# Mutating a minibinder against the protein component of ribonuclease P

The target was the protein component of bacterial ribonuclease P, the enzyme that trims the 5′ ends of precursor tRNAs.

Target sequence: MKKLAKLSRSEDFATVRRRGTSWADRDIVLIASPRVDGNIELSSRCGFVVSRRVGNAVLRNRCKRRMRESAKSFNISNGHDIVFIARENLSRATFGRIQDSMSTLLLSAGLVVEKDIHEEN

The starting design was a 64-residue minibinder: MSKIIKTETITIEGITFVIETFESGVIELSIKNKDGDLILKMILPSSDELEEGIKYALEMLKEN

Predicted structure:
Amino acid sequence: MKKLAKLSRSEDFATVRRRGTSWADRDIVLIASPRVDGNIELSSRCGFVVSRRVGNAVLRNRCKRRMRESAKSFNISNGHDIVFIARENLSRATFGRIQDSMSTLLLSAGLVVEKDIHEEN
Amino acid sequence: MSKIIKTETITIEGITFVIETFESGVIELSIKNKDGDLILKMILPSSDELEEGIKYALEMLKEN
């Protein structure tokens, strides 16, 4: 299984948030741009942010981990930097709801290469 | 994905919103800058969320 590349530098997060295009549903905001380092042939990098409105650090870290685990299930196209931002109510969501949200946003943004995920609801 | 059955364009506070209704009932709300670049697309479960979606988009754009 391919390891999920991380977007970890704060400057890179800021650049994606400033330059990127956003897709949102009630649970998650996805912001995407071409890789800020210009290496569009490489795997897309993912970063995860959780709104302070979600709660304390324990709850926010749990949301971040669950989004990261969900992201590993998708075949994301190369060459992008992607930031997922958990909206207020995501801490109460099932893992399946997180997956459904991320799947919807990635598909809307044209970032899924092959469909490796069942569309069962 | 289901088919688009209706497309509306509205302008609020100088910002152009494109509202696409899908046969499933899902709404896609797209916001473009003055140069025509897509800034934000919101996926809403139904038209019931449209007013809130527009409000959120306007707030988001004002912050940046």

The site centred on a target strand running from Thr21 to Ala24, with the following loop, Arg87 and the helix bearing Thr104 nearby. The binder laid its fourth strand alongside, pairing backbones through Ile39, Lys41 and Ile43. Nothing was tested at the bench: all structures and effects on binding were computed predictions.

Each variant was made from the running best, initially the starting design, and compared with it. Residues below belong to the binder unless assigned to the target.

## Met60Val

Met60, in the binder's helix, only grazed target Ser22. Changing it to valine made predicted binding much weaker. No reliable model of the complex emerged, and so faint a contact does not explain the loss on this background.

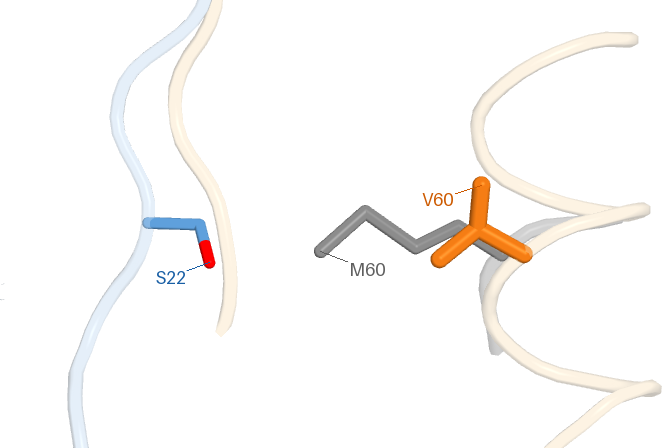
Met60Val overlaid on the earlier pose near target Ser22, with the old side chain gray, the new one orange and the target's residues blue. Only one of the repeated predictions is pictured each time, with dashes for its possible hydrogen bonds; the text counts only contacts that most of the models share.

## Ile43Gln

Glutamine replaced Ile43, which paired with the backbone of target Ala24 and rested against target Thr104. The mutation was predicted to impair binding severely, and the binder could not be placed with confidence. A polar amide probably suited this spot less well than a compact hydrophobic group.

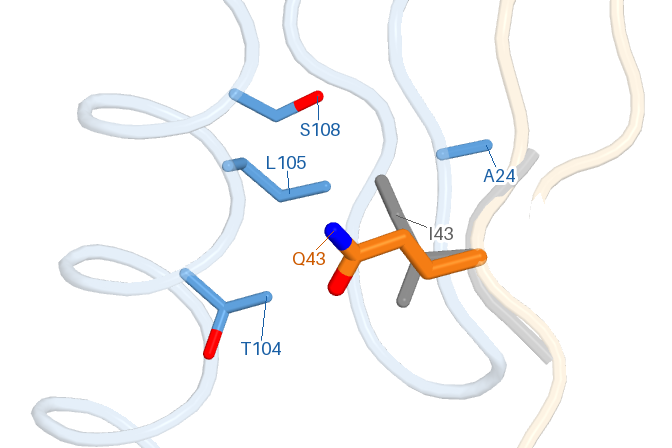
Ile43Gln overlaid on the earlier pose, with target Ala24, Thr104, Leu105 and Ser108.

## Glu28Asp, Met42Arg and Tyr56Arg

Glu28, on the third strand, had no lasting target contact; Met42, on the fourth, touched target Ala24; and the helix's Tyr56 lay against target Arg87. With aspartate at 28 and arginine at the other two, predicted binding was far weaker and the pose uncertain. Added positive charge near target Arg87 may have been repelled, although no mutation was isolated.

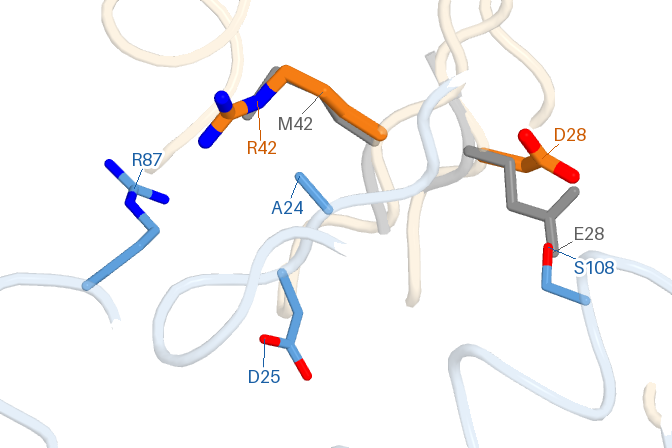
Met42Arg and Glu28Asp on the earlier pose, with target Ala24, Asp25, Arg87 and Ser108.

## Leu38Phe and Lys41Glu

The loop residue Leu38 touched target Thr21 and made a backbone hydrogen bond to it. Lys41 paired with the backbone of target Ser22 and Ala24 and lay against target Trp23. Together, phenylalanine at 38 and glutamate at 41 were predicted to impair binding greatly, leaving no dependable pose. Either the added bulk or a negative charge beside the tryptophan ring could have been responsible.

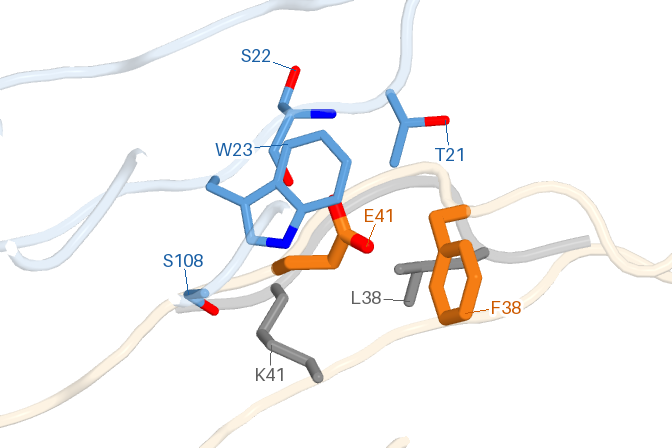
Lys41Glu and Leu38Phe on the earlier pose, with target Thr21, Ser22 and Trp23.

## Ile12Val, Lys41Arg and Tyr56Ser

This variant shortened Ile12, a first-strand residue without regular target contact, and changed both Lys41, beside target Trp23, and Tyr56, beside target Arg87. Predicted binding came out much weaker. With the placement unresolved, the contacts could not show which mutation mattered.

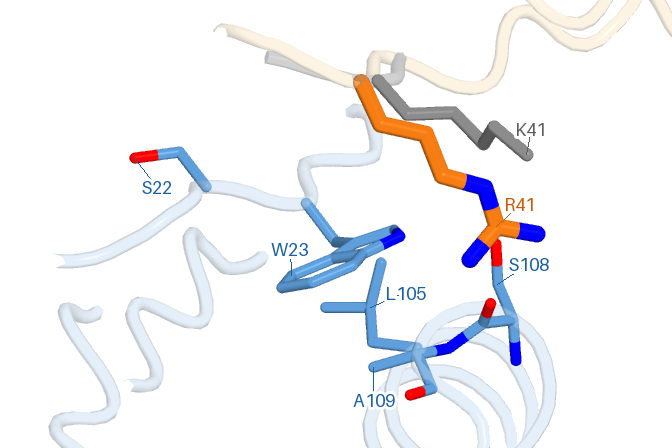
Lys41Arg on the earlier pose, with target Ser22, Trp23, Leu105 and Ser108.

## Leu40Asn

Leu40, on the pairing strand, leaned against target Ser22. Asparagine, similar in size but polar, was predicted to impair binding sharply. No trustworthy pose remained, but the result suggests that leucine's nonpolar surface mattered to the interface or the binder's own fold.

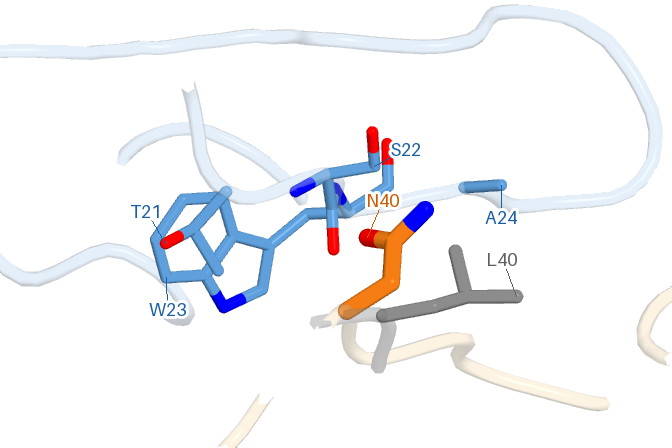
Leu40Asn on the earlier pose, beside target Thr21 through Ala24.

## Lys41Arg

Here the only change was arginine for Lys41, the neighbour of target Trp23. Predicted binding was far weaker, with no settled arrangement of the two chains. Since the positive charge was retained, lysine's slimmer shape probably mattered. This mutation alone could have accounted for the earlier triple variant containing it.

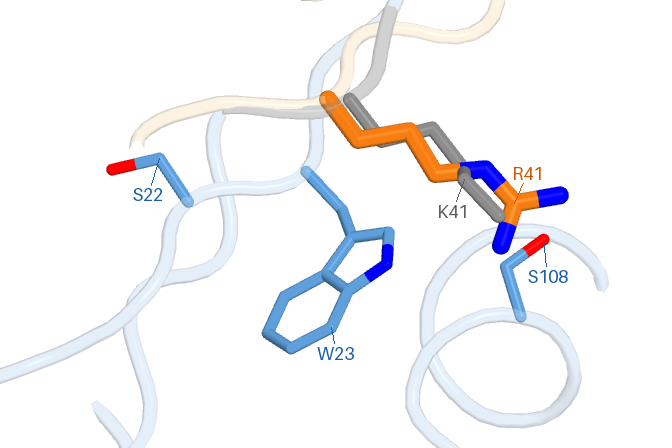
Lys41Arg with target Ser22, Trp23 and Ser108.

## Ile43Met

Methionine kept position 43 hydrophobic but removed the branch of the isoleucine that met target Thr104. It was predicted to impair binding heavily and gave no reliable pose. Taken with the glutamine result, this suggests a need for isoleucine's shape, whose branching near the backbone also favors strands.

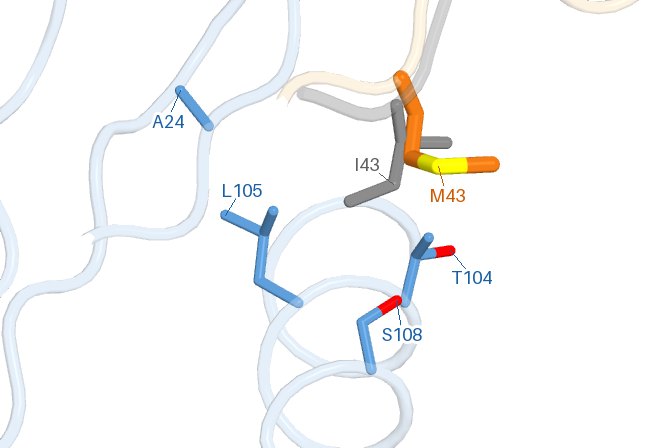
Ile43Met with target Ala24, Thr104, Leu105 and Ser108.

## Val26Arg

Val26, on the binder's third strand, made no sustained contact with the target. With arginine there, predicted binding was much stronger, and the variant became the running best. The arginine made no sustained contact either, so the contacts do not explain the gain; an effect on the binder's own fold is possible.

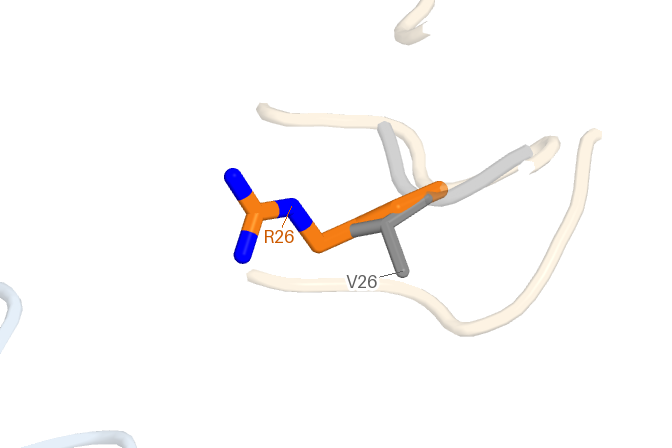
Val26Arg, with no target residue close enough to draw.

## Ile39Gln and Asn64Gln

Ile39 paired with the backbone of target Ser22, while the terminal Asn64 had no regular partner on the target. Glutamine at both positions was predicted to improve binding, and both were carried forward. Gln39 kept the pairing and Gln64 gained no stable contact, leaving the source of the benefit unclear.

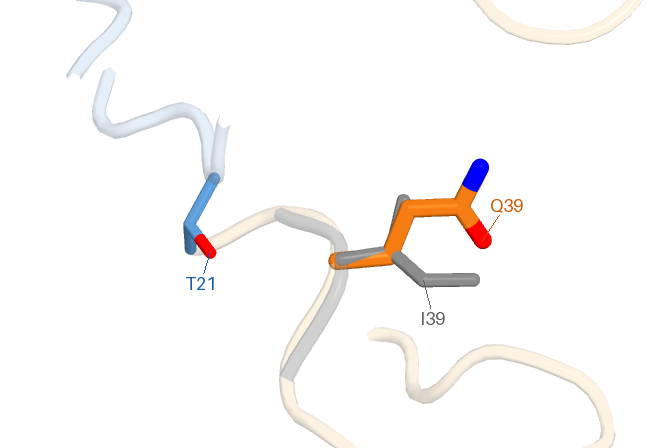
Ile39Gln near target Thr21.

## Gln39Leu and Lys41Arg

Gln39 and Lys41 both paired with the target strand, the lysine also lying against target Trp23. Substituting leucine and arginine, respectively, made predicted binding much weaker. Those contacts survived, but Leu38 lost its backbone hydrogen bond to target Thr21 and the contact it had by then with target Trp23. Arginine, already costly alone, was the likelier cause.

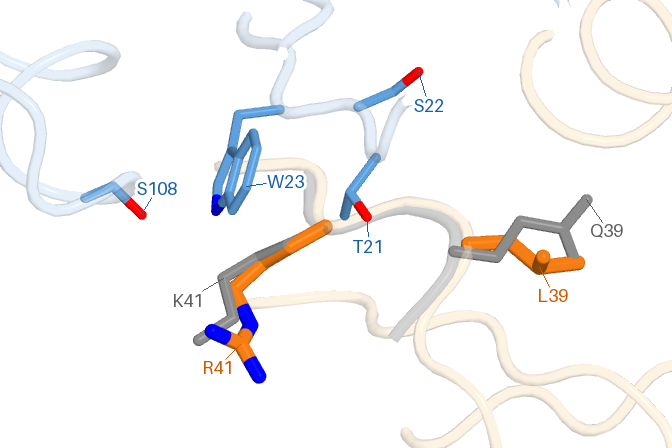
Lys41Arg and Gln39Leu with target Thr21, Ser22, Trp23 and Ser108.

## Met1Gln, Met42Tyr and Tyr56Ser

Met1 had no persistent target contact, Met42 touched target Ala24, and Tyr56 now lay against target Val29 and Arg87. Predicted binding was stronger with the three mutations, making this the running best.

Tyr42 rested on target Ala24 and Asp25 and hydrogen-bonded to target Arg87, which Ser56 only brushed. Met60 gained contact with target Ala24 and Arg87, while Gln1 remained uninvolved. Removing the ring at 56 may have made room for one at 42, but their contributions were not separated.

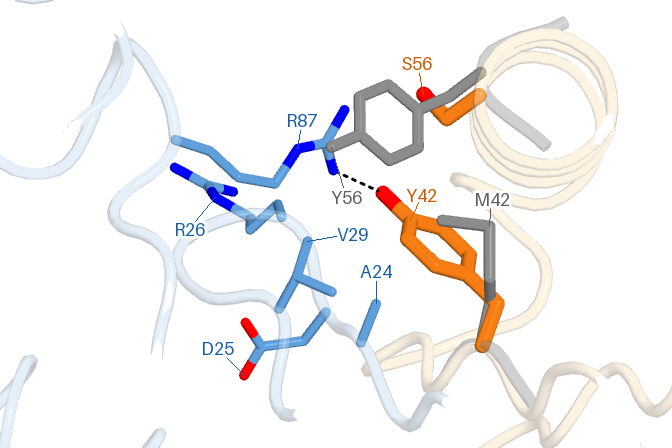
Met42Tyr and Tyr56Ser with target Ala24, Asp25, Arg26, Val29 and Arg87.

## Leu40Thr and Tyr42Asp

Threonine replaced Leu40, which touched target Ser22, and aspartate replaced Tyr42, which reached target Ala24, Asp25 and Arg87. The pair was predicted to impair binding greatly, and no convincing complex formed. Likely contributors were lost packing surface and a negative charge near target Asp25.

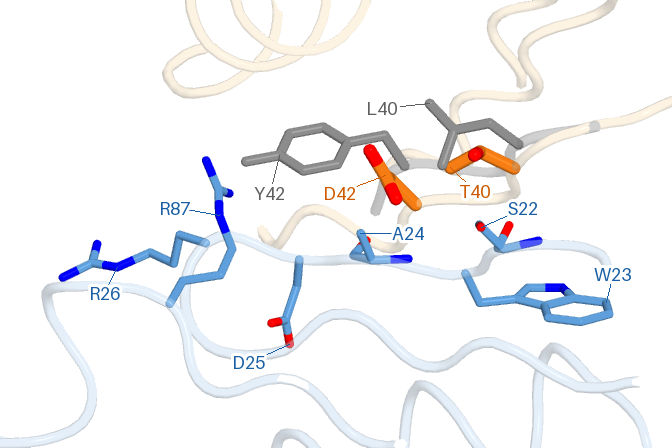
Tyr42Asp and Leu40Thr on the earlier pose, with target Ser22 through Arg26 and Arg87.

## Leu40Phe and Gln64Phe

Leu40 sat against target Ser22, which Gln64 just reached. When both became phenylalanine, predicted binding was weaker. Both rings contacted target Ser22, and Phe40 also met target Ala24. Added contact does not explain a loss, though the rings may have fitted awkwardly.

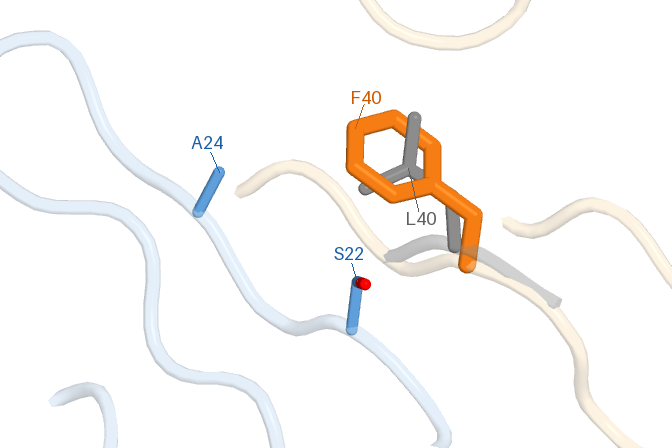
Leu40Phe with target Ser22 and Ala24.

## Leu38Ser and Gln39Asn

Leu38 lay against target Thr21 and Trp23, with a backbone hydrogen bond to the former, and Gln39 paired with target Ser22. Shortening them to serine and asparagine left predicted binding far weaker. Asn39 kept the pairing, whereas Ser38 had no lasting hold on the target, which points tentatively to the loss of leucine.

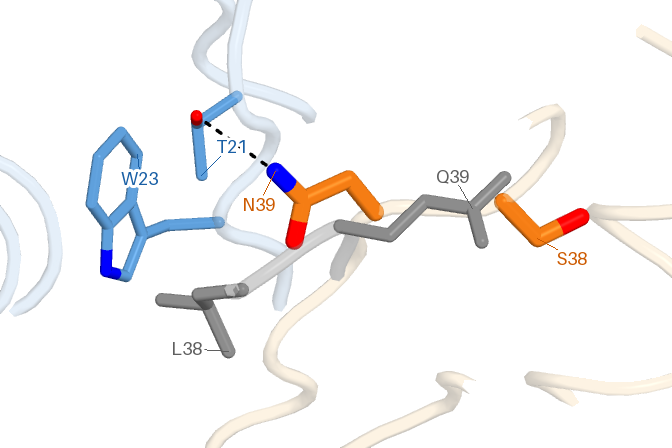
Gln39Asn and Leu38Ser with target Thr21 and Trp23.

## Glu28Ser, Leu38Ala and Leu40Phe

In the running best, Glu28 skimmed target Ser108, Leu38 covered target Thr21 and Trp23, and Leu40 met target Ser22. Their joint replacement was predicted to impair binding severely.

Ser28 lost its contact, Ala38 scarcely reached target Thr21, and Phe40 shifted to target Ala24. Elsewhere, Tyr42 gained a hydrogen bond to the backbone of target Arg26, and Ile43 reached target Leu105 and Ser108. These gains apparently could not offset the costs, plausibly including the small side chain at 38.

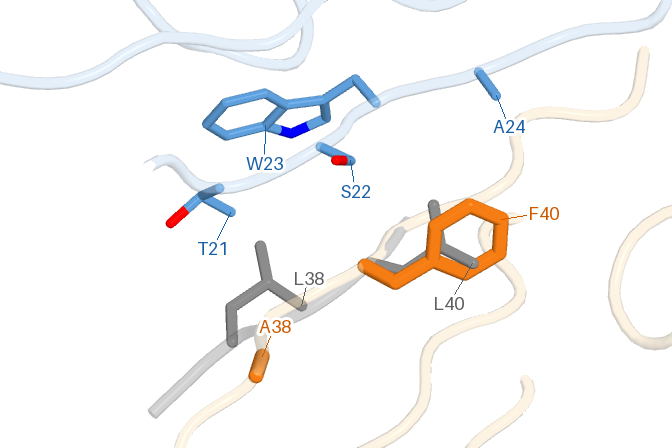
Leu40Phe and Leu38Ala beside target Thr21 through Ala24.

## Tyr42Trp

Tyr42 touched target Ala24 and Asp25 and hydrogen-bonded to target Arg87. Tryptophan in its place made predicted binding much weaker. The larger ring contacted target Ala24 and Arg87 but lost the hydrogen bond and the contact with target Asp25, while Met60 lost touch with target Arg87. Tyrosine's size and hydroxyl seem to have suited this polar corner better.

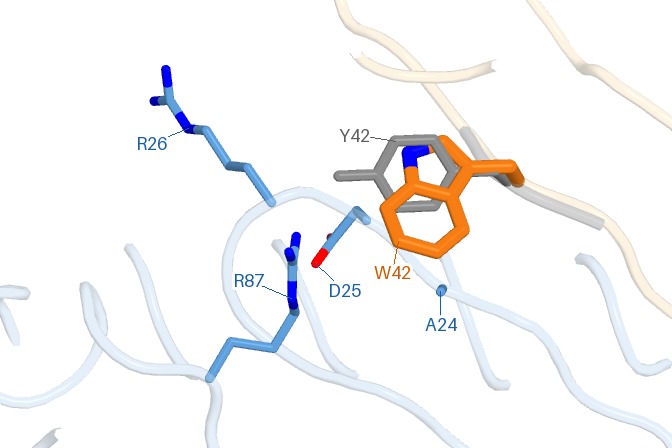
Tyr42Trp with target Ala24, Asp25, Arg26 and Arg87.

## Met60Val

By this stage Met60 contacted target Ala24, Val29 and Arg87. Valine was now predicted to improve binding, and it joined the running best.

Val60 touched only target Val29, but Leu40 gained contact with target Trp23, and Tyr42 hydrogen-bonded to the backbone of target Asp25 and Arg26. Leu38 lost its backbone hydrogen bond to target Thr21. The smaller residue may have let Tyr42 settle against the target loop. The starting design, where the same mutation was very costly, lacked that tyrosine: a mutation's effect can depend on its neighbours.

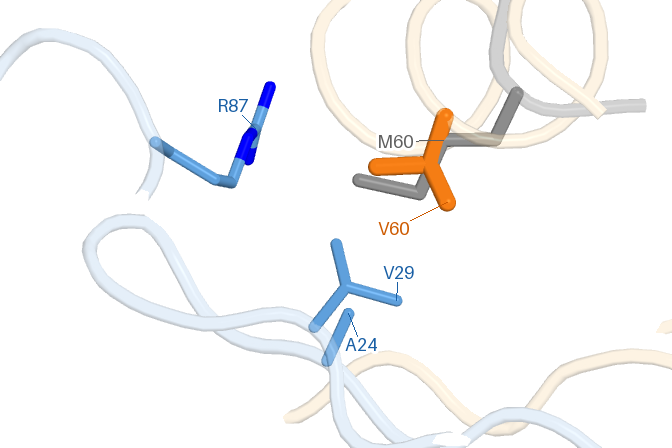
Met60Val with target Ala24, Val29 and Arg87.

## Leu38Asn and Ile43Val

Leu38 still rested on target Thr21 and Trp23, while Ile43 paired with target Ala24 and touched target Thr104. Asparagine at 38 with valine at 43 gave weaker predicted binding.

Asn38 only grazed target Thr21, and Gln39 lost its pairing with target Ser22. Val43 kept its contacts and added target Leu105, Glu28 hydrogen-bonded to target Ser108, and Val60 reached target Ala24. Loosening around position 38 probably outweighed these additions, although neither mutation was tried alone.

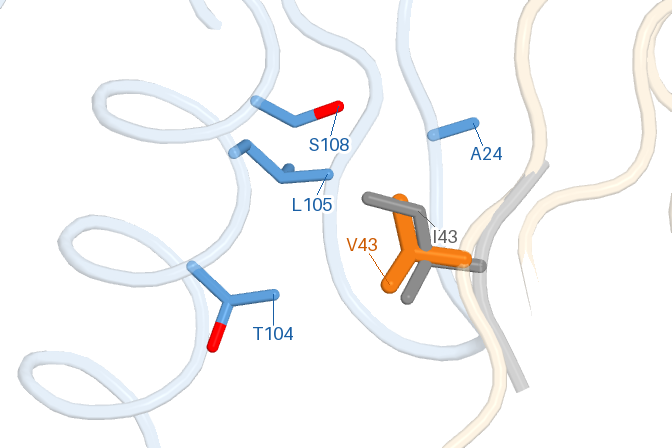
Ile43Val with target Ala24, Thr104, Leu105 and Ser108.

## The final design and what this target wants

The best design came from the second Met60Val variant and carried Met1Gln, Val26Arg, Ile39Gln, Met42Tyr, Tyr56Ser, Met60Val and Asn64Gln. Its predicted binding was far stronger than the starting design's, and its interface was modelled with confidence.

Final sequence: QSKIIKTETITIEGITFVIETFESGRIELSIKNKDGDLQLKYILPSSDELEEGIKSALEVLKEQ

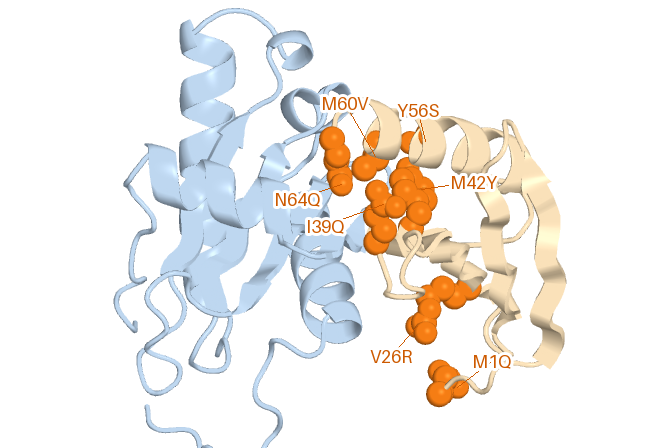
The whole final complex, with the target pale blue, the binder pale orange and side chains that differ from the start as orange spheres.

The predictions favor a binder strand that pairs with target Ser22 and Ala24 through positions 39, 41 and 43. Around target Trp23, they favor leucines at 38 and 40 and lysine at 41. Position 43 is best served by branched, hydrophobic isoleucine against target Thr104, and position 42 by tyrosine, which hydrogen-bonds to the target's Asp25–Arg26 backbone and Arg87.

Alongside that tyrosine, the predictions favor small helix residues: Ser56, hydrogen-bonded to target Arg87, and Val60, against target Val29. In the final model Glu59 formed salt bridges with target Arg53 and Arg87, Glu63 did so with target Arg53, and Gln64 hydrogen-bonded to target Ser22, though neither glutamate was ever varied. Arginine at binder position 26 is strongly favored despite lacking a lasting contact.

Single mutations argue against arginine at 41, tryptophan at 42, asparagine at 40, and glutamine or methionine at 43. Combined mutations argue, less certainly, against small or polar residues at 38, phenylalanine at 40, and charged residues at 42. Along the pairing strand, the predictions favor a close match of shape, and preserving charge or hydrophobicity alone was not enough.